Editing an antibody Fv against a Fusarium PEBP-like protein

The target was a PEBP-like protein from Fusarium, possibly a single domain of it (residues unprefixed): MHPDVDKALALANKDSTTKLEVVFDGKVIPSGDKVQKNAAHATPQLNLINGEPGTYIAVSLDLDAPVVSLPFLSPIMHWIHPNLESHGVGILKENTPSLVDWLAPTPPPFSGPHRYMFVVYKQPSTWDNEQWKARFAKSMGVWKRTNWHLEKFTRKAGLEDPVAASYFYV

The starting Fv (heavy chain H:, light chain L:, each numbered sequentially): VH: EVQLVQSGAEVKKPGSSVKVSCKASGGSIISFGVNWVRQAPGQGLEWMGGIFALFGTTNYAQKFQGRVTITADESTSTAYMELSSLRSEDTAVYFCARQEPGPNTYFDIWGQGTMVTVSS VL: QSVLTQPPSASGTPGLRVTISCSGSSSNFVLIDVNWYQHLPGTAPKLLIHSDDERASGVPDRFSGSKSGTSASLAISGLQSEDEADYYCAAEDVAHDSWVFGGGTKLTVL

Structure prediction before any mutation:
Amino acid sequence: MHPDVDKALALANKDSTTKLEVVFDGKVIPSGDKVQKNAAHATPQLNLINGEPGTYIAVSLDLDAPVVSLPFLSPIMHWIHPNLESHGVGILKENTPSLVDWLAPTPPPFSGPHRYMFVVYKQPSTWDNEQWKARFAKSMGVWKRTNWHLEKFTRKAGLEDPVAASYFYV
Amino acid sequence: EVQLVQSGAEVKKPGSSVKVSCKASGGSIISFGVNWVRQAPGQGLEWMGGIFALFGTTNYAQKFQGRVTITADESTSTAYMELSSLRSEDTAVYFCARQEPGPNTYFDIWGQGTMVTVSS
Amino acid sequence: QSVLTQPPSASGTPGLRVTISCSGSSSNFVLIDVNWYQHLPGTAPKLLIHSDDERASGVPDRFSGSKSGTSASLAISGLQSEDEADYYCAAEDVAHDSWVFGGGTKLTVL
């Protein structure tokens, strides 16, 4: 996996005061938990615990595709959501639709459980949402989501170090 | 190491069809995207279309819609480009090229090219 | 409607540096990967640069790419006679799931 993925994983495992909560249908999913496929079907919401007020970008990746023992399609990008606003508490407000829609987890039954990572970055003031919408298809198919280059995205978007990360198993 | 080997040169009459093959060795044709690019005499490179067989995805340049068909055969590790209703301006060298899976936007391995001459 | 514009020709002196430009007309050009291909007539095209500035495997470090605003550049330092070729920039047209090549630049080494 690549340095930006490793950085986010390390952050997800770190005991810090700033934490990312992933929420499906009102249920908070603790980092490291195993979750049933249908519980992660709906589009997630995010809560940034002890984060600064401001605007954030979220990215979600499957790190173990197609199977844990031979993950040659990894990472698969499952979601990109900009313009997530924090007022210091509560679920991040979605001021715009996602940039790339949530692709629900469908790991094959013969694989061990896959890690679905979520990472949040401060959105830079240079972010131009119309420009990025022209770069990505909103309902992007699996073909274009495989072997995702998180570092290329963070570089082109001008993203700095991740603020918080979380993952769960499906 | 993946290599792409194309079928030999062809001479065709206007109104006919041509089918150019692109055989992959050192890898499976379905494991990557295969794109077709041509160059007419004195002209630049022109993308015609591409296929990623594993996902059933085929895309064609608007200019060639209705005249081009791109397919792949996993059992022979071979992709095909068929261009119908040939005209003299279709005289060109036709290349196949590999696009690695994912959001990659480049063609890293190319076939040797196939000259197609359309003359009456 | 993606269009990539290149000068039709360029020239350079052996041992010196030459640049070849490629401009896109849309505001999202800065976010789209620009790739560069070398094409010697009678041979297959060869990938030189992908992702704006990353050299392909086996490409000498005297080839470099850059992108700023609506313009991309291929630079060749230590110019050699074998660098005389056609050079194409290329990019994806995301809206149409298609690829676009610039018109090409014929480089002459004098």
């Amino acid at each position: 996996m690549h340095p930006d993925v490793d950085k986010a994983l390390a952050l997800a495992n770190k005991d810090s005061t700033t934490k990312l909560e992933v929420v499906f249908d009102g249920k908070v999913i603790p980092s490291g938990d195993k979750v049933q496929k249908n519980a992660a079907h709906a589009t997630p919401q995010l809560n940034l615990i002890n984060g600064e007020p401001g605007t954030y970008i979220a990215v979600s990746l499957d790190l173990d595709a197609p199977v844990v023992s031979l993950p040659f399609l990894s990472p698969i990008m499952h979601w990109i959501h900009p313009n997530l606003e924090s007022h210091g508490v509560g679920i991040l407000k979605e001021n715009t639709p996602s940039l790339v829609d949530w692709l629900a987890p469908t790991p094959p039954p013969f694989s061990g459980p896959h890690r679905y990572m979520f990472v949040v970055y401060k959105q830079p003031s240079t972010w131009d949402n119309e420009q990025w919408k022209a770069r990505f298809a909103k309902s992007m198919g699996v073909w274009k989501r495989t072997n995702w280059h998180l570092e290329k995205f963070t570089r082109k978007a001008g993203l700095e170090d991740p603020v918080a990360a979380s993952y769960f198993y499906v | 190491e993946v290599q792409l080997v194309q079928s030999g040169a062809e001479v065709k009459k206007p109104g006919s069809s041509v089918k150019v093959s692109c055989k992959a060795s050192g890898g499976s044709i379905i494991s990557f995207g295969v794109n077709w690019v041509r160059q007419a005499p004195g002209q630049g490179l022109e993308w015609m279309g591409g296929i990623f067989a594993l996902f059933g995805t085929t895309n064609y340049a608007q200019k060639f819609q209705g005249r081009v068909t791109i397919t792949a055969d996993e059992s022979t590790s071979t992709a095909y480009m068929e261009l119908s209703s040939l005209r003299s301006e279709d005289t060109a060298v036709y290349f196949c090229a590999r696009q690695e899976p994912g959001p990659n936007t480049y063609f890293d391995i190319w076939g040797q090219g196939t000259m197609v001459t359309v003359s009456s | 409607q993606s269009v990539l514009t290149q000068p039709p020709s360029a020239s350079g002196t052996p041992g010196l540096r030459v640049t070849i430009s490629c401009s896109g007309s849309s505001s999202n050009f800065v976010l789209i990967d620009v790739n560069w291909y070398q094409h010697l007539p009678g041979t297959a095209p060869k990938l030189l640069i992908h992702s704006d500035d990353e050299r392909a495997s086996g490409v000498p470090d005297r080839f470099s790419g850059s992108k700023s605003g609506t313009s991309a550049s291929l630079a060749i330092s230590g110019l050699q006679s074998e660098d005389e070729a056609d050079y194409y920039c290329a990019a994806e047209d995301v809206a149409h799931d298609s690829w676009v090549f610039g018109g090409g630049t014929k480089l002459t080494v004098l």

All structures and binding effects here were predicted by computation, and none was measured at the bench.

In step 1, L:Leu31Gln/L:Glu92Gln ranked far lower than the starting design, which remained the incumbent. L:Leu31 in CDR-L1 had rested against the target's Gln131, Trp132 and Arg135, and L:Glu92 in CDR-L3 had formed a salt bridge with Lys144. The variant could not be placed reliably on the target. Losing the hydrophobic side chain, the charge or both may have been responsible.

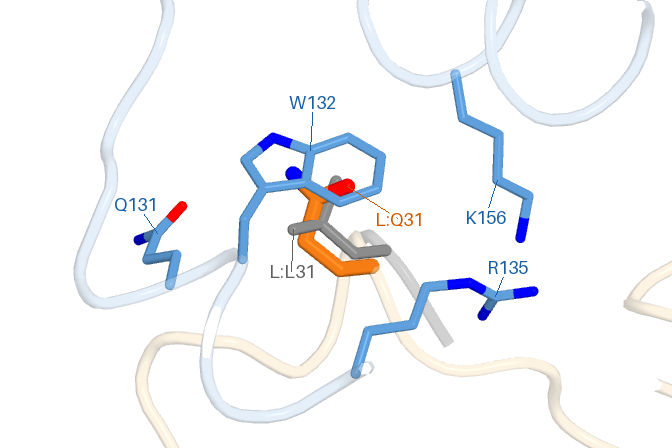
L:Leu31Gln, with the old side chain in gray, the new one in orange and the target's Gln131, Trp132, Arg135 and Lys156 in blue. These views use one predicted model apiece and draw its polar contacts as dashes; only those that persist from model to model count as bonds in the text.

With H:Pro103Asp in step 2, predicted affinity rose, and the variant became the incumbent. The CDR-H3 proline had only packed against Trp148. Aspartate kept that contact and hydrogen-bonded to the side chain and backbone of His149, while H:Asn104 lost its bond to that histidine. A carboxylate probably suited the polar groups of this target loop better than proline's ring.

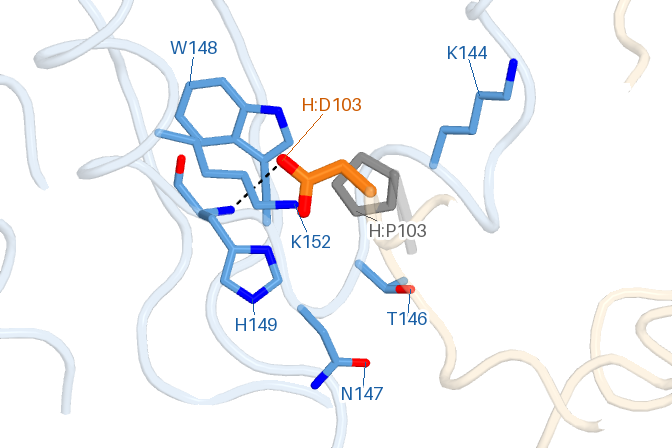
H:Pro103Asp beside the target's Thr146, Asn147, Trp148 and His149.

Step 3, H:Pro101Val, improved the modelled interface and was carried forward. Both side chains merely grazed Trp143, Thr146 and Asn147, but their CDR-H3 neighbors changed partners. H:Asp103 traded its Trp148 packing and His149 hydrogen bonds for a salt bridge with Arg135 and contact with Met140, and H:Asn104 also bonded to Arg135. Removing proline's backbone constraint may have let the loop resettle.

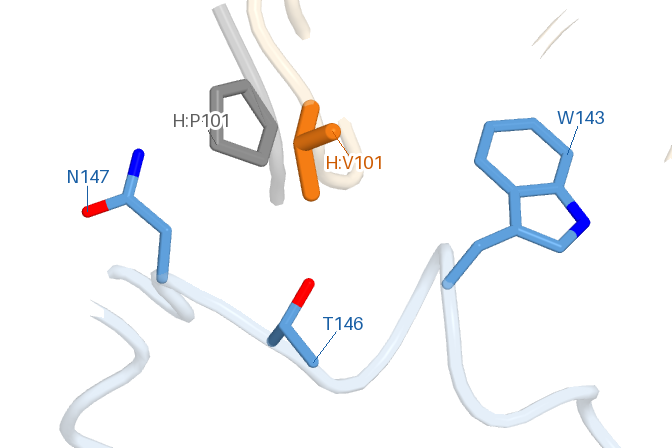
H:Pro101Val with the target's Trp143, Thr146 and Asn147.

Predicted affinity fell with H:Gly102Asn in step 4, and the edit was dropped. The glycine's backbone hydrogen bond to Trp143 gave way to one with His149, and CDR-H3 lost the Arg135 and Met140 contacts it had just acquired. New backbone bonds from L:Leu31 and L:Ile32 to Lys156 did not compensate. The loop may have needed glycine's small size or flexibility here.

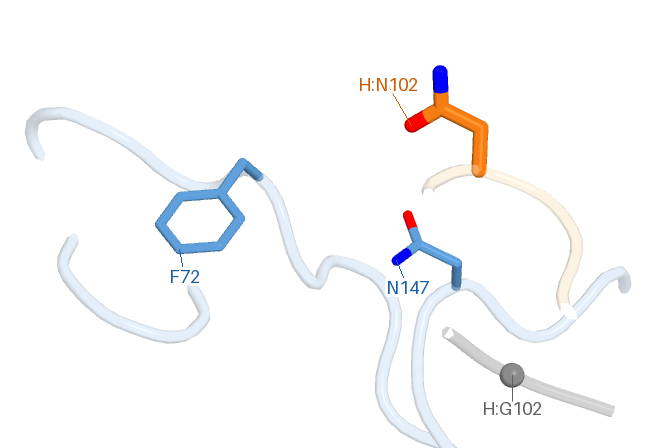
H:Gly102Asn near the target's Phe72 and Asn147, with the old binder laid onto the new pose.

Step 5 introduced H:Gln99Arg/L:Trp99Gln, which ranked higher and became the incumbent. Neither position, in CDR-H3 and CDR-L3 respectively, had touched the target consistently, and afterwards only H:Arg99 brushed Trp143. H:Asp103 returned to Trp148 and His149, while CDR-H3 let go of Arg135 and Met140. The benefit was plausibly indirect, through loop shape, and could not be assigned to either edit.

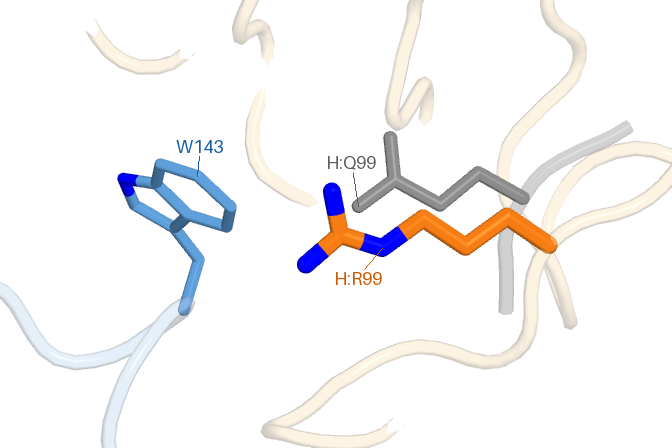
H:Gln99Arg and the target's Trp143.

H:Phe52Tyr, in step 6, left predicted affinity about level and was not kept. Either ring packed against Trp143 from CDR-H2, and the added hydroxyl found no target partner.

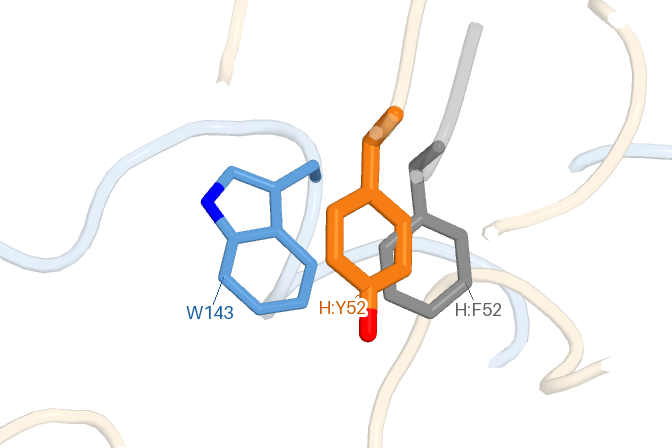
H:Phe52Tyr next to the target's Trp143.

The modelled interface deteriorated in step 7 under H:Phe55Ser/L:Asp97Asn, so the incumbent stood. H:Phe55 in CDR-H2 had covered Trp143 and Thr146, whereas serine touched and hydrogen-bonded only Trp143. In CDR-L3, the salt bridge from L:Asp97 to Lys144 became a neutral hydrogen bond. Reduced burial and lost charge pairing were both plausible costs.

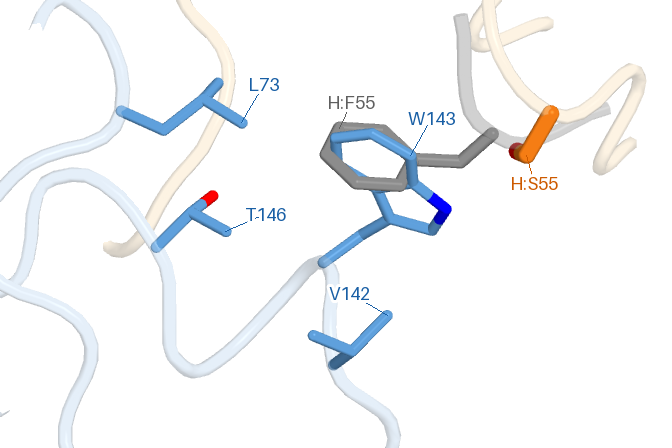
H:Phe55Ser among the target's Leu73, Val142, Trp143 and Thr146.

In step 8, L:Leu31Phe/L:Asp33Leu brought a steep fall in predicted affinity and was discarded. L:Phe31 still met Gln131 and Trp132 but packed against Lys156 in place of Arg135. L:Leu33 lay against Arg135, without the aspartate's salt bridges to Lys152 and Lys156. Elsewhere in CDR-L1, L:Ser27 and L:Asn28 lost their hydrogen bonds to Gln131 and Ala134, and a new salt bridge from L:Glu54 to Lys152 was no rescue. The bulkier ring, the missing charge or both may have displaced the loop.

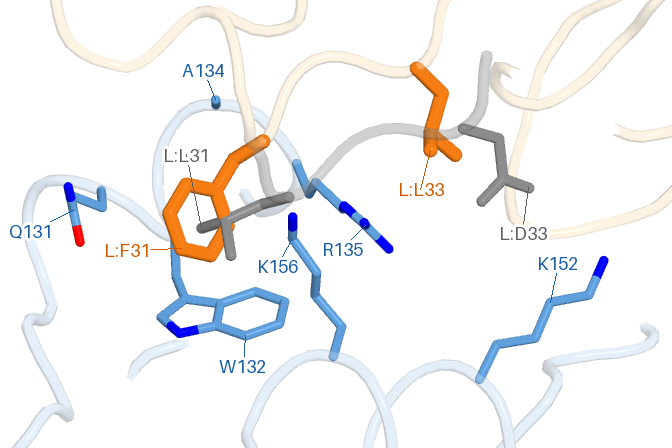
L:Leu31Phe/L:Asp33Leu with the target's Gln131, Trp132, Arg135, Lys152 and Lys156.

Step 9, L:Asp53Trp, ranked alongside the incumbent without replacing it. A CDR-L2 salt bridge with Arg155 became packing against the same residue. Aromatic rings can lie favorably on arginine, which may have offset the lost charge pair.

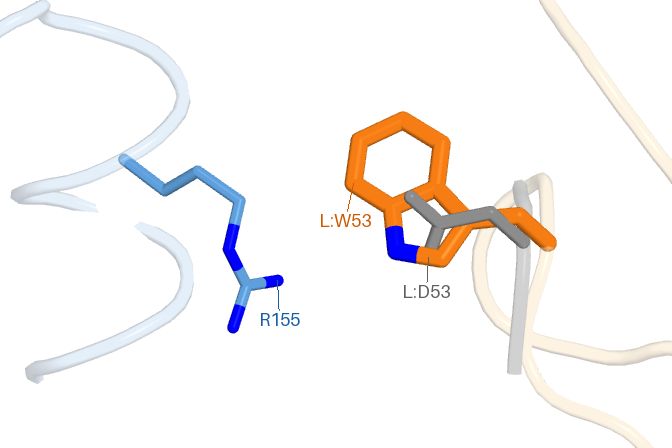
L:Asp53Trp beside the target's Arg155.

The modelled interface was essentially unchanged in quality by L:Ile32Leu/L:Glu54Asp in step 10, and neither edit was retained. L:Ile32 had only skimmed Arg135 and Lys156, while leucine packed against the former and bonded to the latter through its backbone. Neither acid at L:54 held a steady contact, and L:Ser51 lost its hydrogen bond to Lys152. Gains and losses may have cancelled.

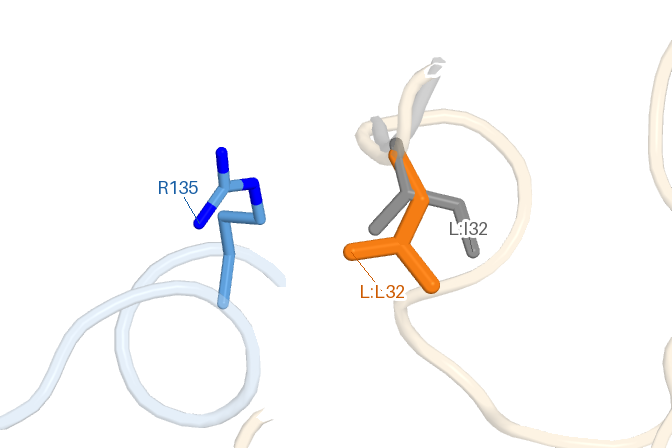
L:Ile32Leu and the target's Arg135.

With L:Ser51Asn in step 11, predicted affinity held steady, as did the incumbent. The CDR-L2 serine's hydrogen bond to Lys152 was exchanged for packing there and a backbone bond to Arg155. H:Asp103 gained a salt bridge with Lys152 as L:Asp33 stopped packing against it, apparently an even trade.

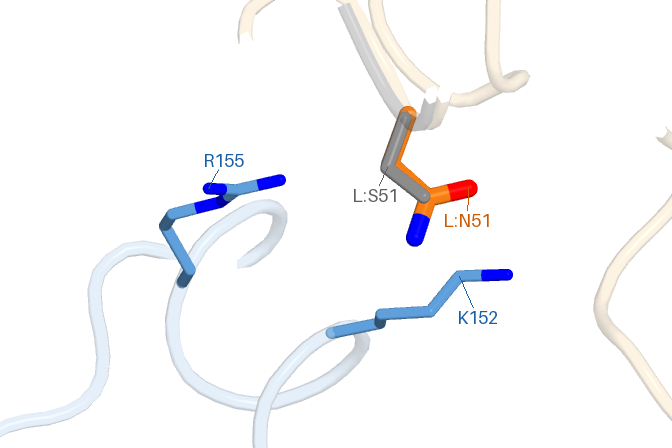
L:Ser51Asn with the target's Lys152 and Arg155.

H:Gly102Pro/L:Asp52Gly ranked lower in step 12 and was set aside. Proline packed against Trp143, which glycine now only grazed, but H:Val101 and H:Asn104 lost their hydrogen bonds to Asn147 and Lys152. In CDR-L2, removing L:Asp52 removed its salt bridge with Lys156, although L:Asp33 gained one with Arg135. The result fitted a preference for glycine at H:102, but the lost acid could equally have explained it.

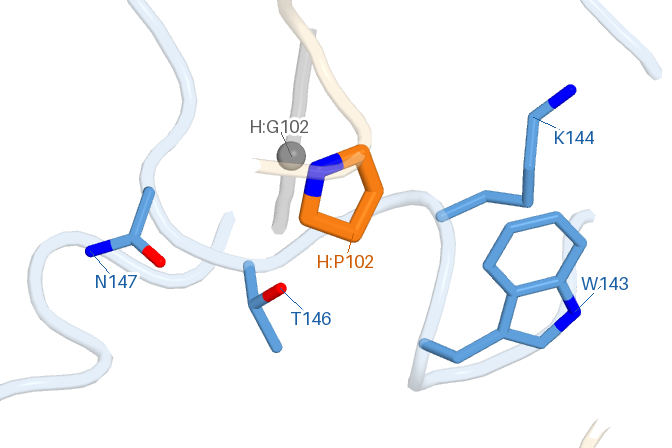
H:Gly102Pro near the target's Trp143, Lys144, Thr146 and Asn147.

Step 13, L:Glu54Arg, barely moved predicted affinity and was not adopted. The glutamate had no stable partner, and arginine brought a like charge near Arg155 without evident penalty. This CDR-L2 position probably lay at the rim, where water could screen the repulsion.

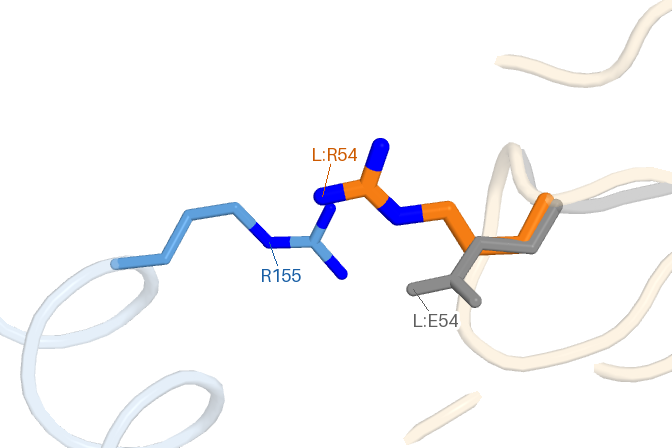
L:Glu54Arg and the target's Arg155.

Under L:Ile32Leu/L:Glu92Tyr in step 14, the modelled interface deteriorated sharply, and the incumbent stayed. L:Leu32 skimmed Arg135 and Lys156 as isoleucine had. L:Tyr92 hydrogen-bonded to Lys144, which the glutamate by now hardly reached, and L:Asp53 lost its salt bridge with Arg155. These changes did little to explain so large a drop. Since leucine had been tolerated in step 10, suspicion fell on the edit at L:92, though it was never tested alone.

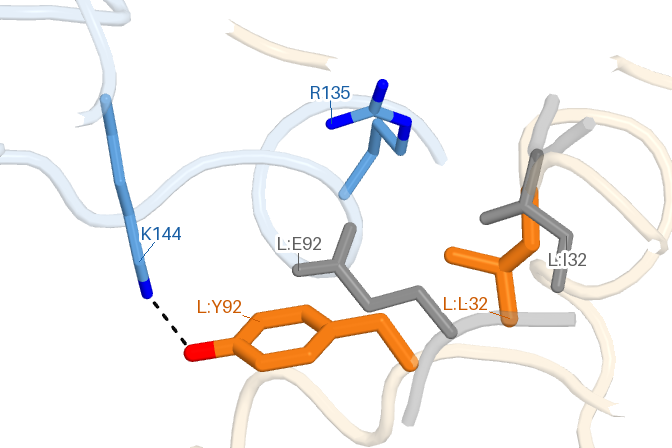
L:Ile32Leu/L:Glu92Tyr with the target's Arg135 and Lys144.

In step 15, H:Asn59Asp ranked about the same and was not kept. Both side chains sat in CDR-H2 at the fringe of Trp143, and the added charge found no partner.

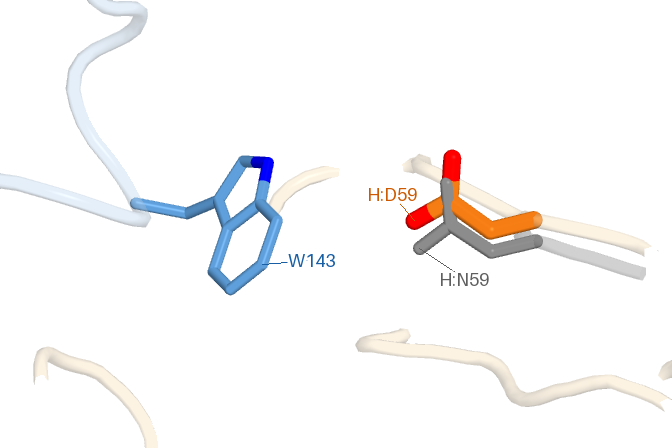
H:Asn59Asp near the target's Trp143.

Predicted affinity was little affected by L:Ser51Ala in step 16, which left the incumbent in place. Alanine gave up the hydrogen bond to Lys152 and made no lasting contact, suggesting that the bond had contributed little.

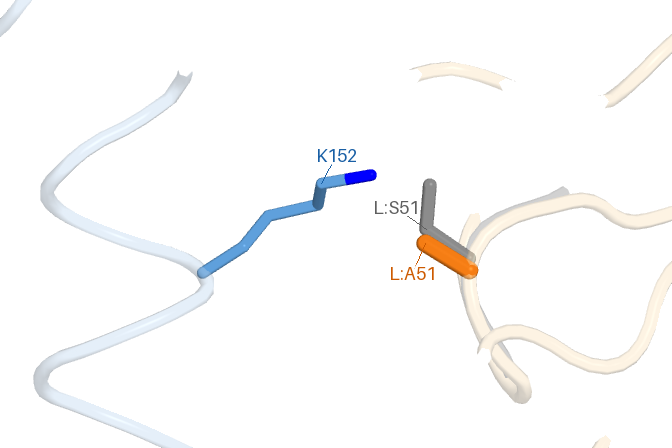
L:Ser51Ala and the target's Lys152.

The best design was the incumbent from step 5, carrying H:Gln99Arg/H:Pro101Val/H:Pro103Asp/L:Trp99Gln. It ranked far higher than the start, and its interface was modelled with confidence.

Its sequence was: VH: EVQLVQSGAEVKKPGSSVKVSCKASGGSIISFGVNWVRQAPGQGLEWMGGIFALFGTTNYAQKFQGRVTITADESTSTAYMELSSLRSEDTAVYFCARREVGDNTYFDIWGQGTMVTVSS VL: QSVLTQPPSASGTPGLRVTISCSGSSSNFVLIDVNWYQHLPGTAPKLLIHSDDERASGVPDRFSGSKSGTSASLAISGLQSEDEADYYCAAEDVAHDSQVFGGGTKLTVL

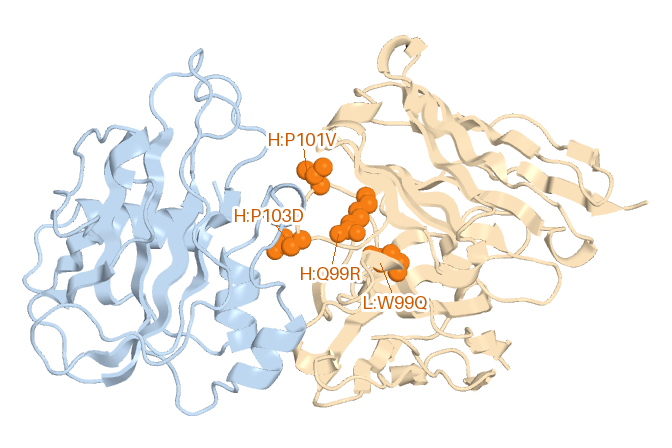
The final complex, with the target in pale blue, the binder in pale orange and side chains that differ from the start as orange spheres.

Overall, the predictions favored a binder that paired hydrophobic patches with acids facing the target's basic helices. Trp143 was covered by aromatic rings at H:52 and H:55, with phenylalanine or tyrosine serving at H:52. L:Leu31 lay against Gln131, Trp132 and Arg135. The acids L:Asp33 and L:Asp52 met Lys152 and Lys156 between them, and L:Asp97 met Lys144. Variants that replaced H:Phe55, L:Leu31, any of these aspartates or L:Glu92 ranked lower, so the predictions favored leaving them alone, although each was changed only as part of a pair.

Every accepted step involved CDR-H3. There the predictions favored aspartate at H:103 to engage Trp148 and His149, valine over proline at H:101, glycine at H:102, and H:Arg99 together with L:Gln99. Asparagine at H:102 was disfavored, and proline possibly so. The substitutions tried at L:51, L:53, L:54 and H:59 offered no predicted gain, even where they changed a hydrogen bond or salt bridge.